Student: Which surface of the target, an Enterobacteriaceae PerC family transcriptional regulator, does this minibinder cover?

The target: MNIKNKILTFLSDHEYAITAEIAECYPEYRATSVQREALKLHADGILGRFKHEDHGVYAYYLIEKGAPSCAAPVIYISSLVSEDEAATLAEQAEELQQAGKYQRAATLWLKAFDTSSDENARKSFLKKRQQCLASSRYLRATQKGSEEWFLAGRFAGGAL

The starting binder: STIDELYDMASDYFDRIEELARSGGISGKEFLKYWNMHEDFMELLLALDADDDDDDDDRRFRRR

In silico complex, binder last:
Amino acid sequence: MNIKNKILTFLSDHEYAITAEIAECYPEYRATSVQREALKLHADGILGRFKHEDHGVYAYYLIEKGAPSCAAPVIYISSLVSEDEAATLAEQAEELQQAGKYQRAATLWLKAFDTSSDENARKSFLKKRQQCLASSRYLRATQKGSEEWFLAGRFAGGAL
Amino acid sequence: STIDELYDMASDYFDRIEELARSGGISGKEFLKYWNMHEDFMELLLALDADDDDDDDDRRFRRR
Repeated sequence: MNIKNKILTFLSDHEYAITAEIAECYPEYRATSVQREALKLHADGILGRFKHEDHGVYAYYLIEKGAPSCAAPVIYISSLVSEDEAATLAEQAEELQQAGKYQRAATLWLKAFDTSSDENARKSFLKKRQQCLASSRYLRATQKGSEEWFLAGRFAGGAL
Repeated sequence: STIDELYDMASDYFDRIEELARSGGISGKEFLKYWNMHEDFMELLLALDADDDDDDDDRRFRRR
């Protein structure tokens, strides 16, 4: 069947989409052919578009349905966009790790691992998680010793 | 036509970019940047193709 009908069908079921999302749904077509056809439909006045806030990519919609009110991304492209999400999670995990919040950092490293499909990135994220868990165990052992000292010693904590 | 040839070449090039993205050679963010640039280029080609098809009586300078 033709690409035009596939694009129109996809946009009938969604308020808007970027053409990369549409191309992912129909892997039997060349991604650039989907992109080209969407551009033709826009030039013919069948599709409207607006610049999506993320990365300045155009999002397309059926003009007959009217311009959507939502600016947020509707659908992430699973394999390609998931690596961006993983990188954001890893950046956040690194900030928490540098702040000494090792349990929270370990949680985000695991989430980055679960989100990524890149084998090298996944190995790196697991390594970072293990480092955080080790640091957390050391810190907790130090605090327990400090807490025992605190409880056994003259912490005038009633006055604090 | 020359514009069709440019489209085919750009599409072949972009197929390589897509493979890089799927294999992890570039990030999804980088891929979307290339997607956006390629979209702008395709739009230019479509505009040029429409202009060429409307009135092509000036072929005399292309006679070489």

Tutor: Its first two helices cover the target's helical stretch from A31 to K40, nearby R30 and T19, and a strand surface bearing R49, Y58 and Y60. All structures and binding effects here come from computation, not measurement.

Student: What does the first step, F14→Y + H38→F + D40→S, do?

Tutor: It is inferior by the score, so the start remains the running best. Binder Y14 adds target A31 to its T32 contact, but F38 cannot keep histidine's hydrogen bond to target Q35, and S40 loses a faint touch on target Y58. The pose shifts, and no single swap can be blamed.

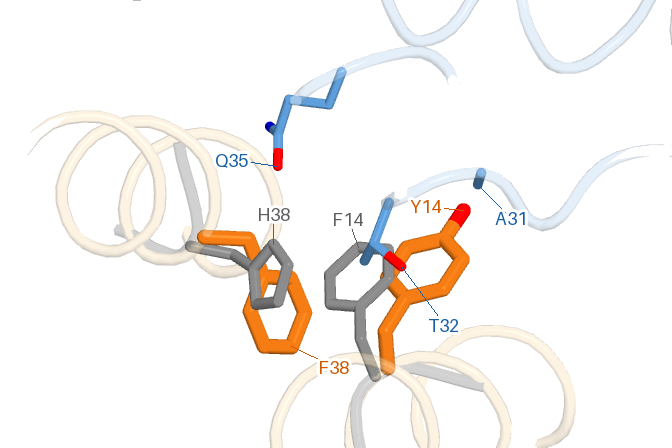
F14→Y + H38→F near target A31, T32 and Q35, with the old binder overlaid on the new pose, old side chains gray, new ones orange and target residues blue. Dashes in these pictures mark polar contacts in a single prediction; the text goes by what most predictions agree on, which may be fewer bonds.

Student: And A21→K, in the first helix?

Tutor: Computed binding goes up sharply, making this the running best. Alanine had no lasting contact, whereas the long, positive lysine forms a salt bridge with target E24 and a hydrogen bond to Y76. Binder G28 and L32 also gain contacts with target D84 and I77, suggesting that this end is better anchored.

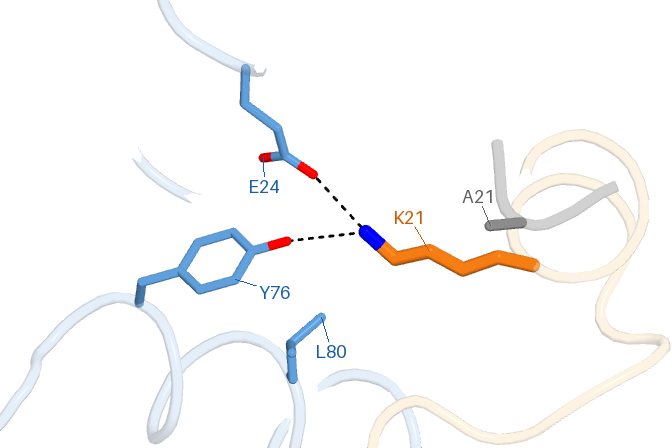
A21→K with target E24, Y76 and L80.

Student: What about S27→N, in the loop between the helices?

Tutor: It is expected to be a much weaker binder and is dropped. Serine only grazed target D84, and asparagine holds nothing steadily. The pose shifts, and binder Y7 and S11 lose contacts with target R36, R30 and T32. Perhaps serine shapes the turn; its own contact explains little.

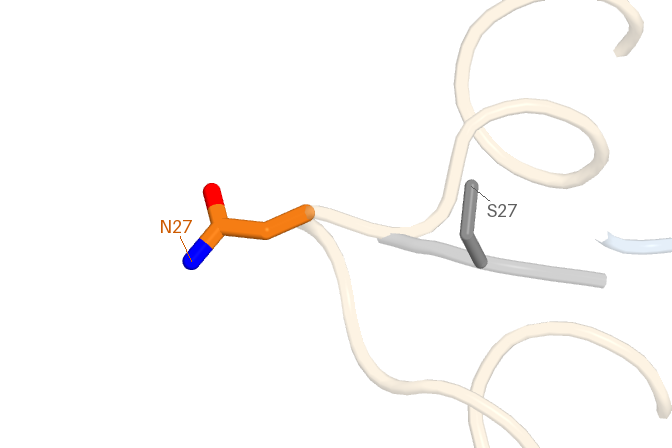
S27→N, old binder overlaid on the new pose, with no target residue close enough to draw.

Student: Next is E43→P, in the second helix.

Tutor: That is predicted to be very harmful. Proline still touches target L39 but gives up the salt bridge to R49, and it may also distort the helix. The glutamate stays.

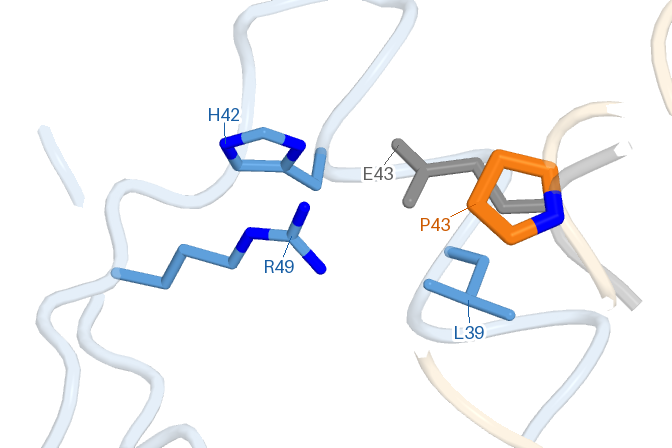
E43→P with target L39, H42 and R49.

Student: How does W35→H fare?

Tutor: It is superior by the score and becomes the running best. Tryptophan lay against target T19, A20, A31 and Q35. Histidine keeps the hydrogen bond to T19 and adds one to A20's backbone, while binder F14 and F31 gain contacts with target A31 and A20. A smaller, polar ring seems to fit better, despite hydrogen bonds lost elsewhere.

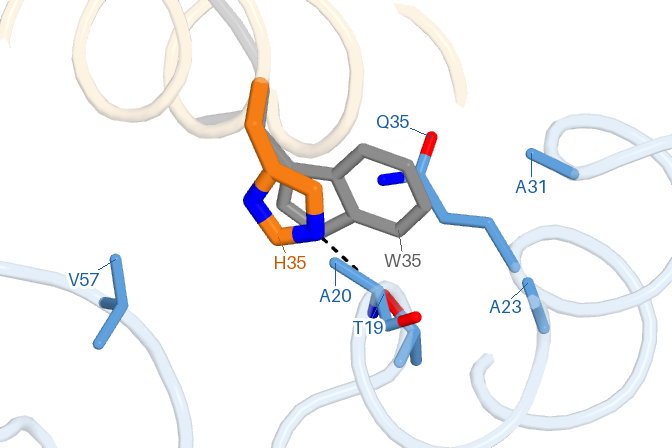
W35→H with target T19, A20, A31 and Q35.

Student: And E43→I?

Tutor: Computed binding falls steeply, so it is set aside. Isoleucine rests against target L39, R49 and Y58 but cannot form the salt bridge. With proline's result, this suggests that nonpolar contact cannot replace the negative charge.

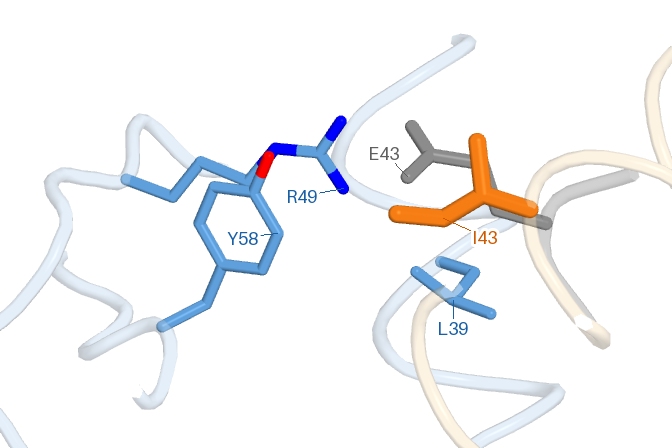
E43→I with target L39, R49 and Y58.

Student: What comes of S11→G + K29→R + N36→Q?

Tutor: It is far inferior by the score and is discarded. Binder G11 mostly loses target T32, and R29 loses the backbone hydrogen bond to target D84. In a shifted pose, binder Q36 bonds to target K51 rather than H55's backbone. Glycine may loosen the helix, but the effects cannot be separated.

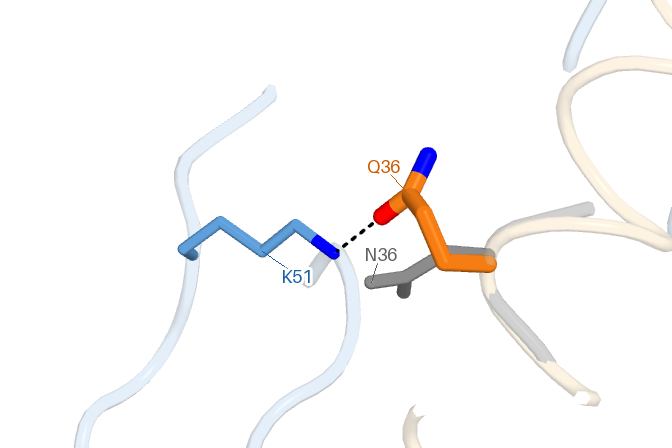
N36→Q with target K51, old binder overlaid on the new pose.

Student: And D12→R + N36→Q + E43→A?

Tutor: It is expected to be a far weaker binder and is not kept. It has no reliable placement, so new contacts are unknown. Binder D12 and E43 paired with target R30 and R49; reversing one charge and removing the other is a plausible cause.

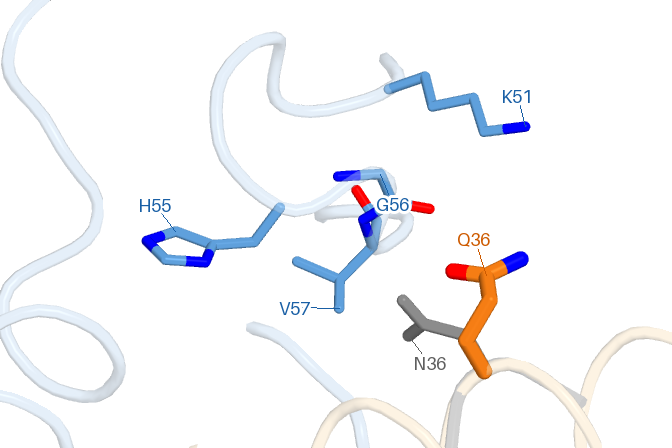
N36→Q overlaid on the earlier pose, with target K51, H55 and V57.

Student: What does E39→F do?

Tutor: It is predicted to be very harmful, so the running best stands. Glutamate sat among target Q35, L39, Y58 and Y60, hydrogen-bonding to Y60. The variant cannot be placed with confidence, perhaps because phenylalanine is bulkier and lacks that bonding ability.

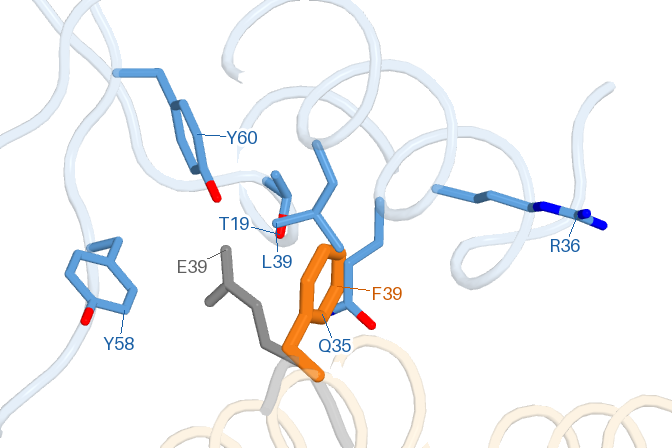
E39→F overlaid on the earlier pose, with target Q35, L39, Y58 and Y60.

Student: Now N36→Q + M42→L + R60→L?

Tutor: Computed binding goes up, and all three swaps enter the running best. Binder Q36 keeps target V57 and trades the backbone hydrogen bond to H55 for one to Y58. Binder L42 adds target Q35 to its T32 contact, while L60 merely brushes target R36. Binder H35 and H38 also gain hydrogen bonds to target Q35. Credit belongs to the set, especially since N36→Q also appeared in two inferior combinations.

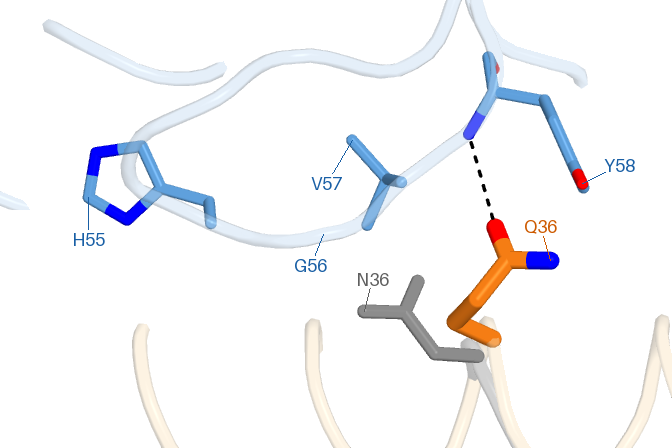
N36→Q with target H55, V57 and Y58.

Student: What of S11→L + F14→L + E43→R?

Tutor: It is far inferior by the score and is left behind. Its position is uncertain. Binder S11 hydrogen-bonded to target T32, which leucine's side chain cannot do, and F14 covered target A31. Arginine in place of binder E43 might repel target R49. Any of these could contribute.

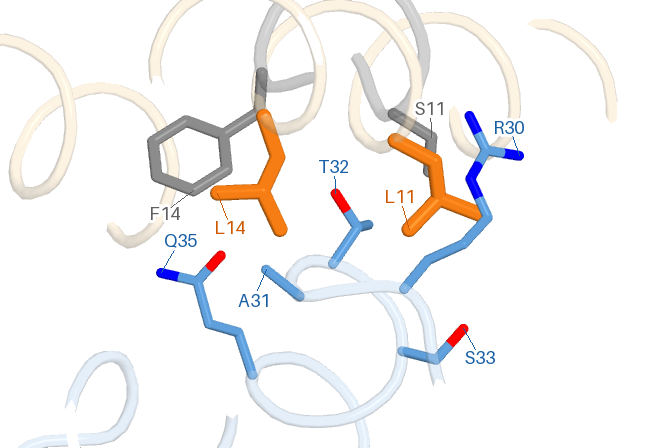
S11→L + F14→L overlaid on the earlier pose, with target R30, A31 and T32.

Student: And Y7→F + D12→N + E39→F?

Tutor: Computed binding drops heavily, so none is adopted. Binder F7 still meets target R36, but neutral N12 loses the salt bridge to target R30. Binder F39 lies against target Y58 and Y60 without glutamate's hydrogen bonds to T19 and Y60, and the pose moves. This agrees with E39→F alone.

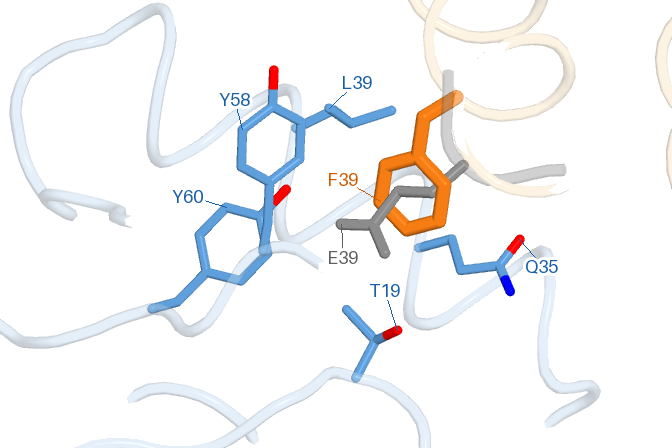
E39→F with target T19, L39, Y58 and Y60.

Student: How about E18→W + H38→N + D55→Q?

Tutor: It is about level by the score, and the running best is unchanged. Binder W18 spreads over target A20, E24 and A31, where glutamate scarcely reached. Binder N38 keeps the bond to target Q35 but loses T32, and Q55 stays off the interface. Binder K21 also loses its bond to target Y76, so gains and losses may cancel.

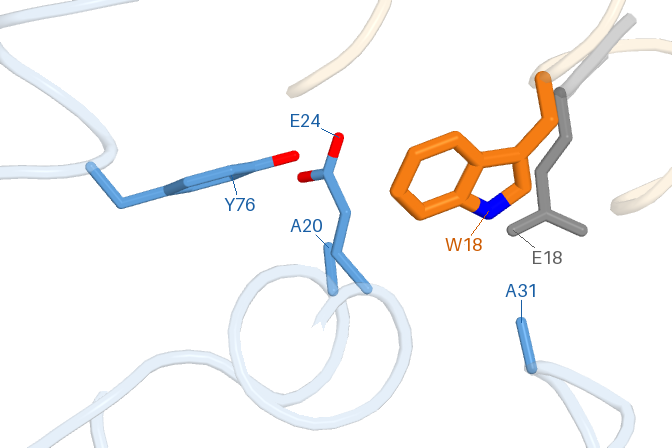
E18→W with target A20, E24, A31 and Y76.

Student: And D57→G, in the third helix?

Tutor: It is predicted to be harmless but no help, and is not carried forward. Neither residue holds the target steadily, which probably explains the indifference.

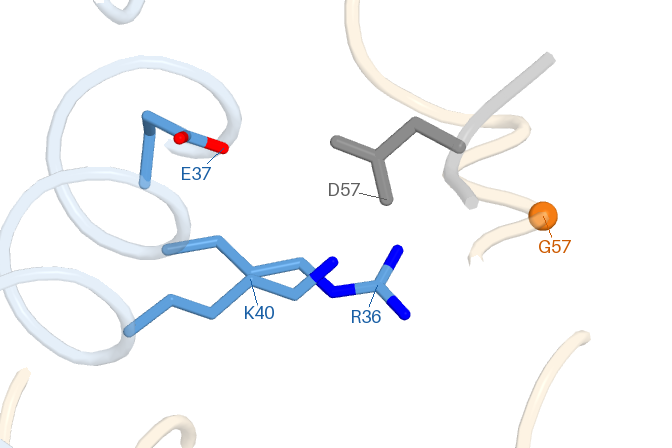
D57→G with target R36, E37 and K40.

Student: What happens with L32→A?

Tutor: It is expected to be a much weaker binder, so leucine stays. Leucine nestled among target H55, V57, I77 and L80, whereas alanine only skims H55, G56 and V57. The pose shifts, and backbone bonds to target D84 vanish. Leucine appears to be a hydrophobic anchor.

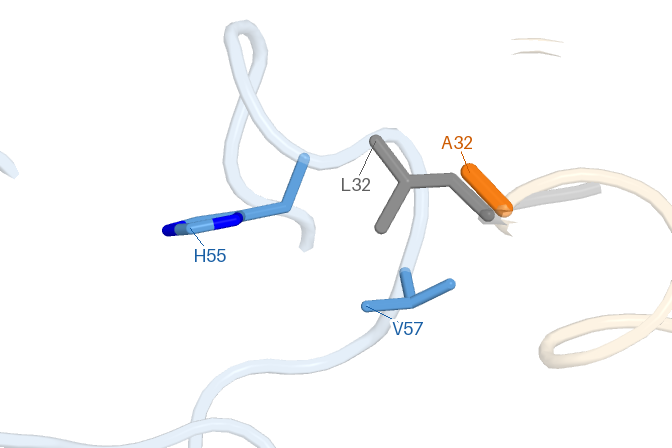
L32→A with target H55 and V57, old binder overlaid on the new pose.

Student: And L32→F + L42→F + D49→S?

Tutor: It is predicted to be very harmful and is dropped. Binder F32 reaches target I18 but loses I77 and L80, F42 trades target Q35 for R36, and S49 loses a slight touch on R36. The pose shifts again. Leucine's shape may matter at binder position 32, though this step does not isolate it.

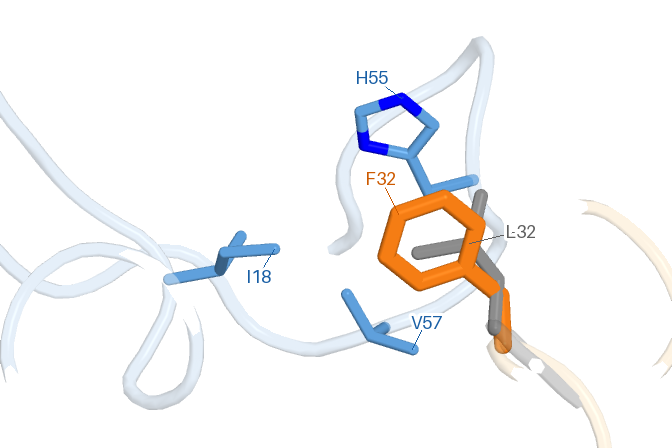
L32→F with target I18, H55 and V57, old binder overlaid on the new pose.

Student: Which design is best overall?

Tutor: The one with A21→K + W35→H + N36→Q + M42→L + R60→L. It is far superior to the start by the score, and its predicted interface is confident.

Its sequence: STIDELYDMASDYFDRIEELKRSGGISGKEFLKYHQMHEDFLELLLALDADDDDDDDDRLFRRR

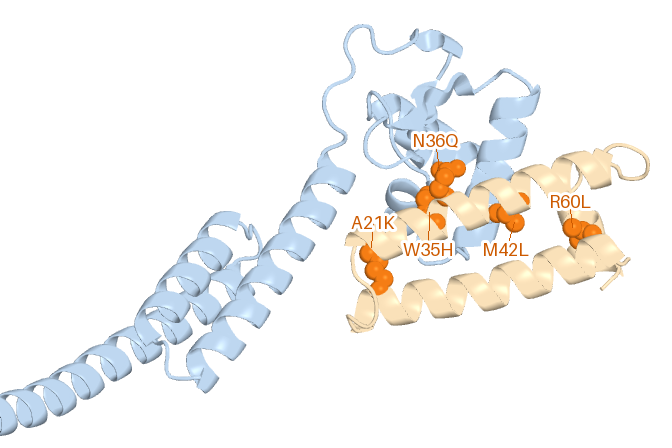
The final complex, target pale blue and binder pale orange, with side chains that differ from the start as orange spheres.

Student: So what does this target want from a binder?

Tutor: The predictions favor lysine at binder position 21 for target E24 and Y76, and leucine at 32 for the patch around target V57, I77 and L80. They favor histidine over tryptophan at binder 35, beside target T19 and A20, and glutamates at 39 and 43, facing target Y60 and R49. Binder Q36 and L42, and an acid at 12 facing target R30, have support only from combined swaps. The predictions argue against replacing those glutamates with nonpolar residues, shrinking binder L32, or putting asparagine in place of the loop's S27.